# Mutating a helical minibinder against a putative cysteine synthase

The starting design was a helical minibinder of 116 residues, modelled lying across helices and loops of a putative cysteine synthase from Sinorhizobium fredii. Every structure and effect described here was computed, and nothing was measured.

Target sequence: MLHTTVTQLIGQTPVMSIDVPGRNATLVLKIEKNNPGGSMKDRMARSMVIAALQDGRLPPGGTIVESSSGNTGTGLALAALEFGLRFIAVVDHHAAPDKIRMMRALGAEIRYVEGDFREDEVAVVERQRLAAQLGAQLPGALFMNQSDNPANPEGYTGLVDELVAQLPDGIDAFVGCVGTGGSMTGISQRLKRNNPAVRTIAVEPAGSIVFGKPGHPYYQSGTGTPAGDEVGKVLDYGCIDEGVQVTDTQAFETARYIARRKGLLVGGSTGGAIYKALEFIGAGKLTGTVVTTVADGGEKYLGTIFDEEWMAKRRLLDPAIAAQLDGWLFGKARAA

Starting binder: SPEELFRQAYRYLLRGRFDEALKRLEEVEKENPDHPRALYNIALVYFWQGNDEKSIETFERAIEVDPSNVLYWAWLAWLLYRTGRPEEARKVLEEALQRFPESERLKYLLERLKEE

Predicted complex (target, then binder):
């Protein structure tokens, strides 16, 4: 089909399988890094903007505001361009310079919060406060508020419809990362409406508070809820069968492993989801068709996850992870 | 029911499937030809499909059916401006401001258009 806009290129992403024949399972990767903004967040960004235009919360030529220097910001910048809107991205000084440059290249206005950045909680709270303030005070502006916006999870229903068409023999489990809860909720609710028996497993960083564990710092970006922040209101715990934690080492070593063994550059949160999916498969807890998403690409992490010095300096390297993954993927069925 | 058709159209809109959304909205219009909510959404879909002339025409119809909704006037004026018809956009905004003199949306748009 010949498309005329960039946001029409969102979705219709391919799937790739990794057979685990000794475990009666196939891991299916939904390749969401292929979206035009480079992540699955393109889907929710389009959804949130369309909803606000349709219901009149945004006027024509209005301004959208959001606290994001990552994938949501890129998705909103693309949507703003298509729909003739301005976009203000509220960031702090921890934002990677290349991520800021990408948003500027797409026409976003950048607003920095000011203050002491020794505390991640303080920066997150101040960014959200400034974004809400700008949305309320600037004429024709609206804070998208992805953590409390029902159009966020709704934007992922098309992803499930694609999966059902691509996997006609069925889906036995979904293993997904949880940040705001938008994708986890939107995907899990629709999968369970199609098949109530599907297993849904939410993966958060060790140190994230989504499932009631004590908070501590972690390096995984774009996922989890750090201590002092609120869990996204869009998260529906009722559609999640199990919440689990993944360490930075497990997530990042798995991302490095998949790059070396499969030629697929995935982001850190994807590494975490793959690690937990394979762990569950290896333990015999999941069989059949197990789906996860490649939420974004590893190209964004060449200076971190894929930089040996960066990993070593933070004590994140662990060669035992590759051995575990080999055992789950290719090992004999010796007792796990 | 009209609410079910709007919900179906909404789901298609969020997936960027504008042709499918339009079909559901047009079905609402067949059952109630002067339904202002349906006209509004049809006009938006025409705009998102790049059919500016049909979008403008449909917003004009929405105003005829319900001239009390300031958002229809704002969209019409903005579309006229964006498609190279700024004098018509100013006329629409000036008429709308007579009806809605306190509208911040209309004041914002008028300011933007005068800056050219």

On binder helix 1, Y10 and L14 rested against the target helix running from R46 to Q54, while R15 formed a salt bridge with target D161. Helix 3 placed W48 against target I50, L53 and F83. Helices 5 and 7 covered the target loop around P60.

Each candidate was built on the best design so far, called the reference, and compared with it. Mutations always refer to the binder.

## 1. A74L

A74, on helix 5, lay against target P60. Predicted affinity for the A74L variant stayed about the same, and the starting design remained the reference. Leucine touched the same proline and reached nothing else, so its extra bulk apparently added little.

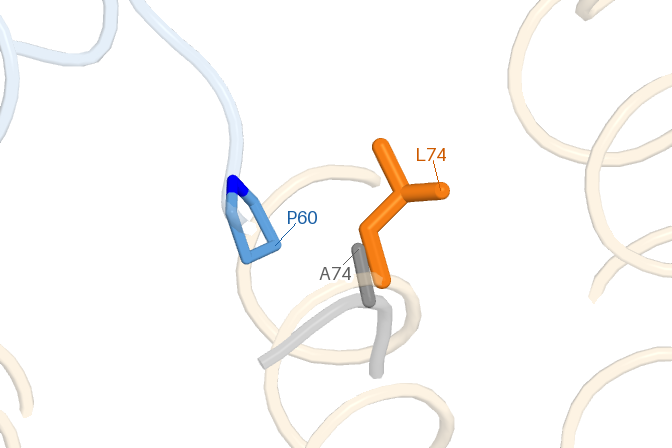
A74L beside target P60, with the old side chain in gray, the new one in orange and the target in blue. Dashes in these pictures mark polar contacts in a single prediction; the discussion ignores those that don't recur across predictions.

## 2. Y108E

Y108, on helix 7, made a hydrogen bond to the backbone of target G61. All told, the Y108E variant was predicted to bind much as the reference did, and it was not kept. Glutamate gave up that bond and leaned on target P139, while binder R11 gained a salt bridge with target E154. The gains and losses may have cancelled.

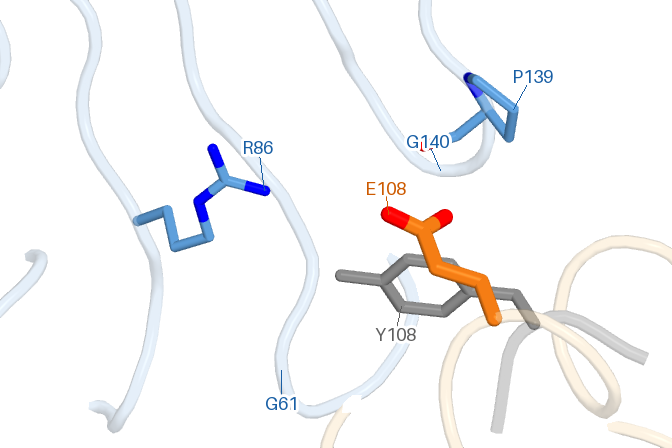
Y108E with target G61, R86, P139 and G140.

## 3. W48Y/A74L

W48 sat on the hydrophobic patch of target I50, L53 and F83, and A74 touched target P60. Grafting W48Y/A74L onto the reference greatly improved its predicted grip, and this candidate became the reference.

Tyrosine kept target I50 and F83 but traded L53 for Q54, with which it also formed a hydrogen bond. L74 stayed on target P60. Since A74L alone had done little, W48Y probably drove the gain, though the two may have cooperated. A single aromatic ring may fit this patch better than the bulkier indole.

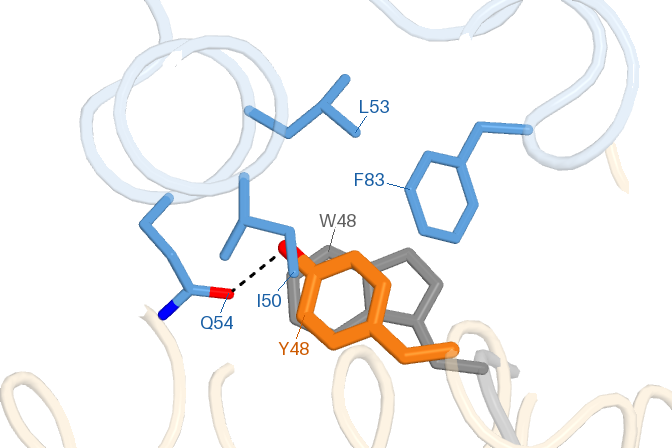
W48Y among target I50, L53, Q54 and F83.

## 4. L5R/L13M/Q49E

L5 had no lasting contact with the target, L13 rested on target Q54, and Q49 made a backbone hydrogen bond to target T4. Against the target, the L5R/L13M/Q49E form was predicted to perform far worse than the reference, and it was dropped.

R5 stayed out of the interface, M13 only grazed target I50 and Q54, and E49 only grazed target T4 and Q8. Binder L14 and R15 also lost contacts, suggesting that helix 1 sat less well. The candidate did not separate the three mutations.

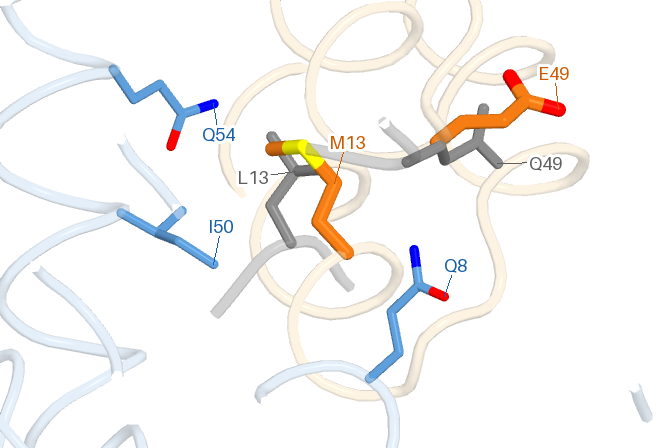
Q49E and L13M with target Q8, I50 and Q54.

## 5. Y48D

Y48 lay against target I50, Q54 and F83, with a hydrogen bond to Q54. Predicted affinity for the Y48D variant went down, so tyrosine stayed.

Aspartate kept target F83 and formed a salt bridge with target R46, but it lost I50 and Q54 and came near the target's negatively charged E82. One new ion pair probably could not repay removing a ring from a largely hydrophobic surface.

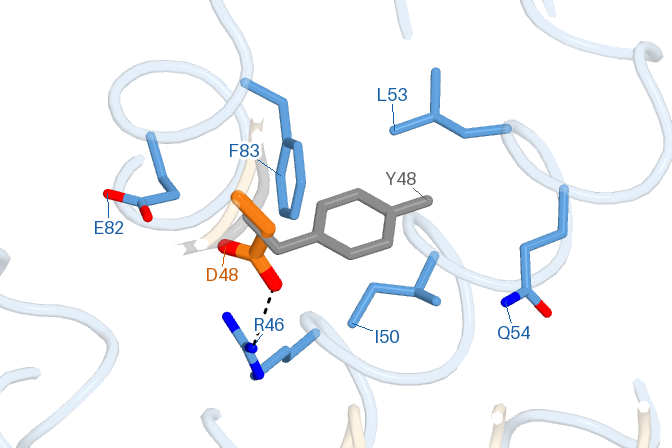
Y48D with target R46, I50, L53, Q54, E82 and F83.

## 6. E29V/Y108E/L113R

Neither E29 nor L113 consistently touched the target, and Y108 now rested on target P139. All told, the E29V/Y108E/L113R variant was predicted to bind slightly more strongly, and it became the reference.

V29 and R113 remained out of contact, and E108 merely brushed target P139. Binder Y40 and R105 actually lost hydrogen bonds to the target backbone, so the contacts did not explain this small gain.

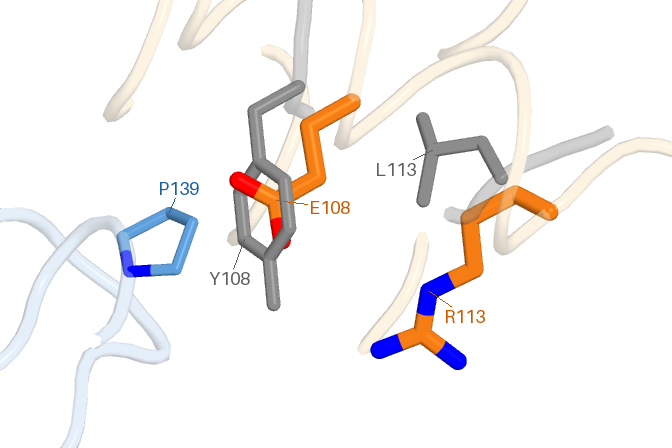
Y108E and L113R, with target P139.

## 7. R15Y/W78T

Besides its salt bridge with target D161, R15 made hydrogen bonds to target R46 and T157, touched G158 and lay near the like-charged R190. W78 covered target P60, G61 and G84. Grafting R15Y/W78T onto the reference loosened its modelled grip severely, and the pair was discarded.

Y15 kept the backbone bond to target R46 and touched T157, but the salt bridge and the T157 hydrogen bond were gone. T78 reached only target P60. Losing the charge pair, the broad ring or both could account for the drop.

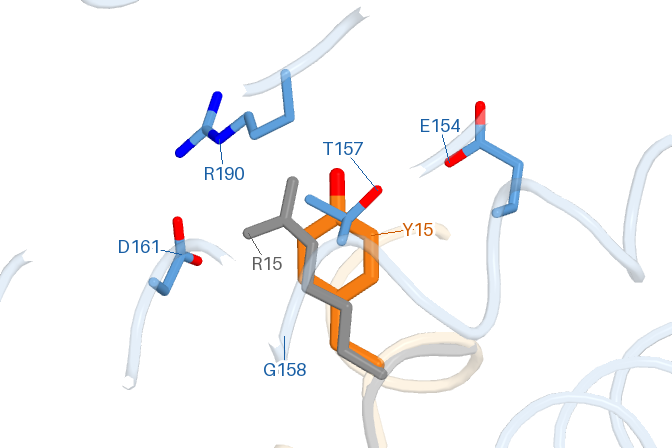
R15Y with target E154, T157, G158, D161 and R190.

## 8. R7E/Y48W/L109Y

R7 and L109 had no regular target partners, while Y48 engaged target I50, Q54 and F83. The R7E/Y48W/L109Y form was predicted to perform on a par with the reference and was not adopted.

Tryptophan returned to target I50, L53 and F83 and let go of Q54. E7 stayed clear of the target, and Y109 skimmed target P60. Either all three mutations were close to neutral, or their effects offset one another.

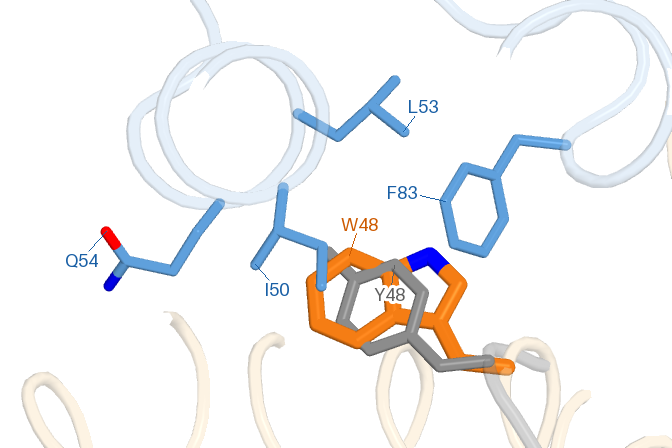
Y48W among target I50, L53, Q54 and F83.

## 9. L14R/Q49T

L14 nestled among target S47, I50, A51, A151 and E154, and Q49 had its backbone bond to target T4. Predicted affinity for the L14R/Q49T variant slipped slightly, and the reference stood.

R14 gained a salt bridge with target E154 but lost I50 and A151. T49 kept the backbone bond and also touched target Q8. Leucine may suit this partly nonpolar site better than a long charged side chain, although neither mutation was tested alone.

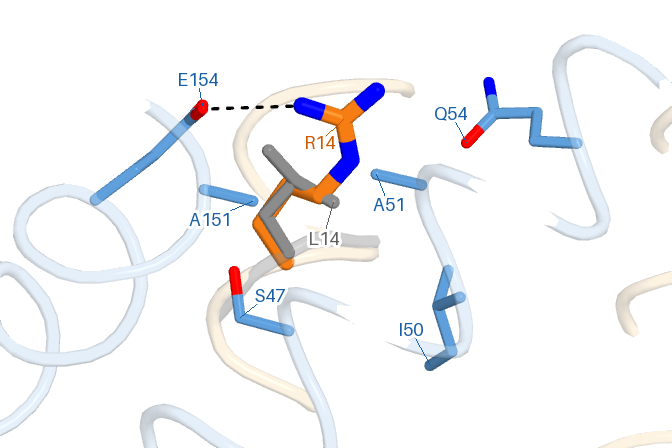
L14R with target S47, I50, A51, Q54, A151 and E154.

## 10. R7E/L109Y

R7 on helix 1 and L109 on helix 7 both lacked a persistent target contact. All told, the R7E/L109Y variant was predicted to bind more strongly, and it became the reference.

E7 still had no partner, and Y109 only just reached target P60. Elsewhere, binder R15 settled against target T157, binder Y48 against target L53, and binder R105 regained its bond to the backbone of target G56. The benefit may therefore have been indirect. Candidate 8 differed only in having tryptophan at position 48 and had shown no gain, which again favored tyrosine there.

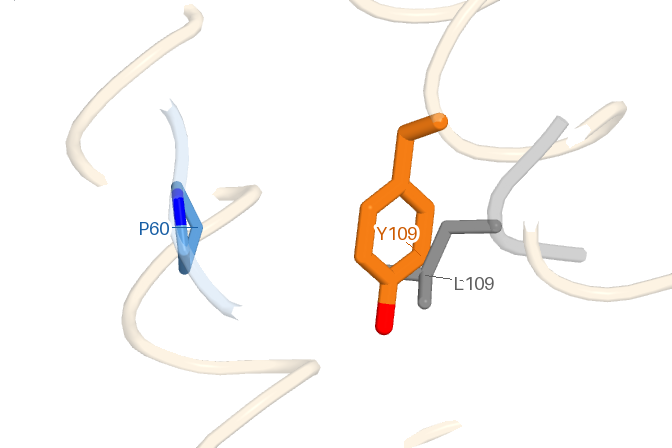
L109Y near target P60, with the old binder laid onto the new pose.

## 11. Y48F

Y48 now touched target I50, L53, Q54 and F83, with its hydrogen bond to Q54 intact. Grafting Y48F onto the reference left its predicted grip essentially unchanged, and tyrosine was retained.

Phenylalanine lost target Q54 but held the three hydrophobic residues. This suggested that the fit of the ring mattered more than the hydroxyl's hydrogen bond.

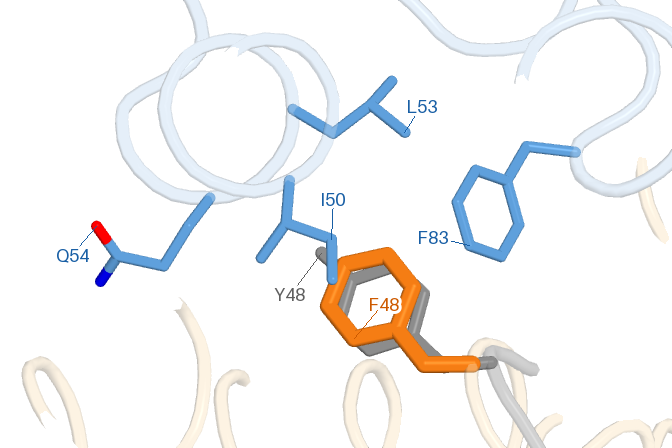
Y48F among target I50, L53, Q54 and F83.

## 12. L5R/F6M/Y81H

L5, F6 and Y81 all lay outside the regular contact surface. Against the target, the L5R/F6M/Y81H form performed about as well as the reference in the predictions, and it was set aside.

None of the new side chains engaged the target either, which probably explained the result. L5R was tolerated here, making it a less likely cause of the drop in candidate 4.

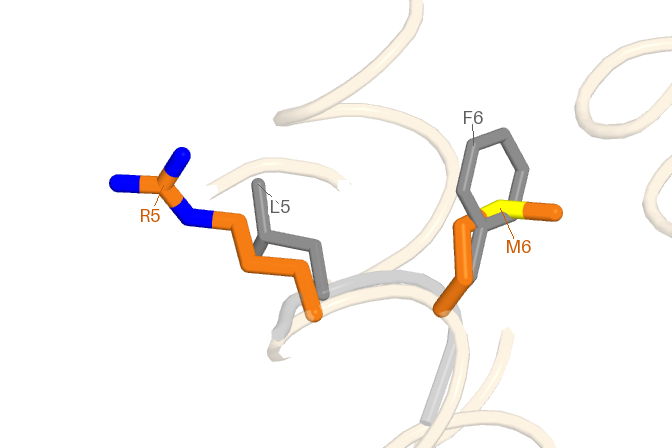
L5R and F6M, with no target residue close enough to be drawn.

## 13. N41T/E111Y

N41 made a hydrogen bond to target Q54, and E111 lightly touched target P139. Predicted affinity for the N41T/E111Y variant held level, so the reference was unchanged.

Threonine preserved the bond to target Q54, apparently serving as another small polar partner. Y111 rested on target P139, and binder E116 gained a salt bridge with target R86, but these additions brought no clear benefit.

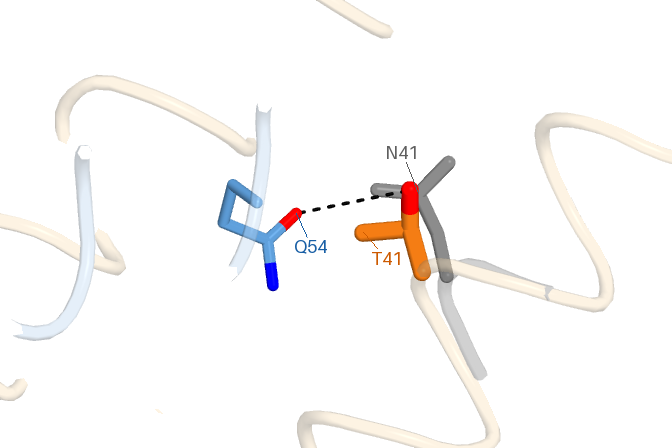
N41T beside target Q54.

## 14. F6M/L13M/Y48F

F6 had no stable target contact, L13 touched target Q54, and Y48 bonded to that glutamine while covering target I50, L53 and F83. All told, the F6M/L13M/Y48F variant was expected to bind about as strongly as the reference, and it was not carried forward.

M13 lay against target I50 and Q54, and F48 kept the hydrophobic patch, so these conservative swaps seemed to preserve the fit. With L13M and L5R each tolerated in other combinations, Q49E became the main suspect in candidate 4, though it was never isolated.

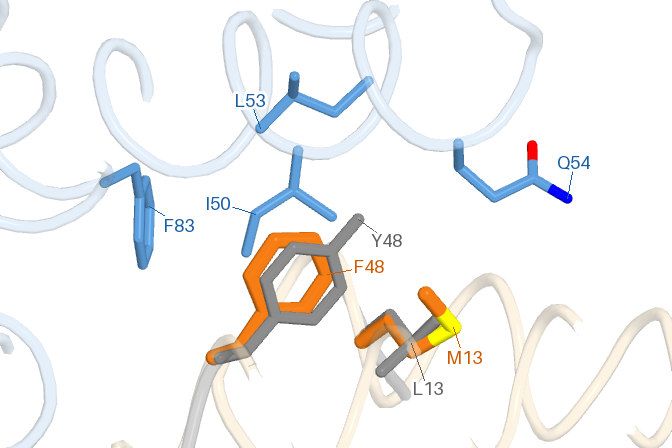
Y48F and L13M with target I50, L53, Q54 and F83.

## The final design and what the predictions favored

The best design was candidate 10, which carried R7E/E29V/W48Y/A74L/Y108E/L109Y/L113R. It was predicted to bind far better than the start, and its interface was modelled with confidence.

Final binder: SPEELFEQAYRYLLRGRFDEALKRLEEVVKENPDHPRALYNIALVYFYQGNDEKSIETFERAIEVDPSNVLYWLWLAWLLYRTGRPEEARKVLEEALQRFPESERLKEYLERRKEE

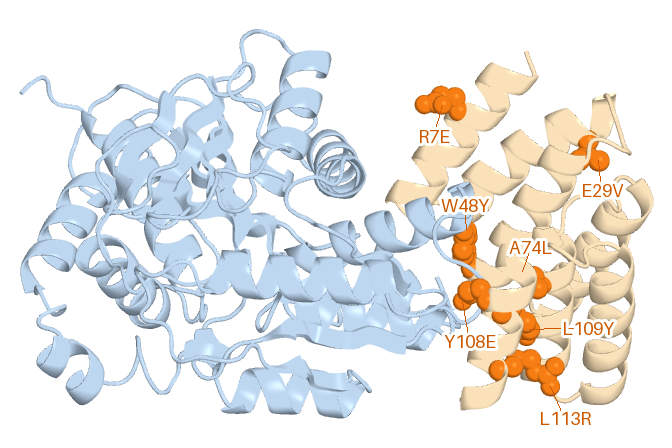
The final complex, with the target in pale blue, the binder in pale orange and the side chains that differ from the start as orange spheres.

The clearest predicted preference was for a single aromatic ring at binder position 48, over target I50, L53 and F83. Tyrosine and phenylalanine served about equally, while tryptophan and aspartate did less well.

On the weaker evidence of combined mutations, the predictions favored leucine at position 14 against target I50 and A51, arginine at 15 opposite target D161, and tryptophan at 78 across target P60, G61 and G84. Target Q54 was surrounded by binder Y10, L13, L44 and a small hydrogen-bonding residue at 41, where asparagine or threonine served. Binder W75 covered target L53 and P60, and binder R105, E108 and R112 bonded to the backbone of target loops.

The predictions argued against putting an acid on the hydrophobic patch or replacing R15 and W78 together, and more tentatively against arginine at 14 or glutamate at 49. Overall, they favored keeping the nonpolar contacts intact over trading them for new salt bridges.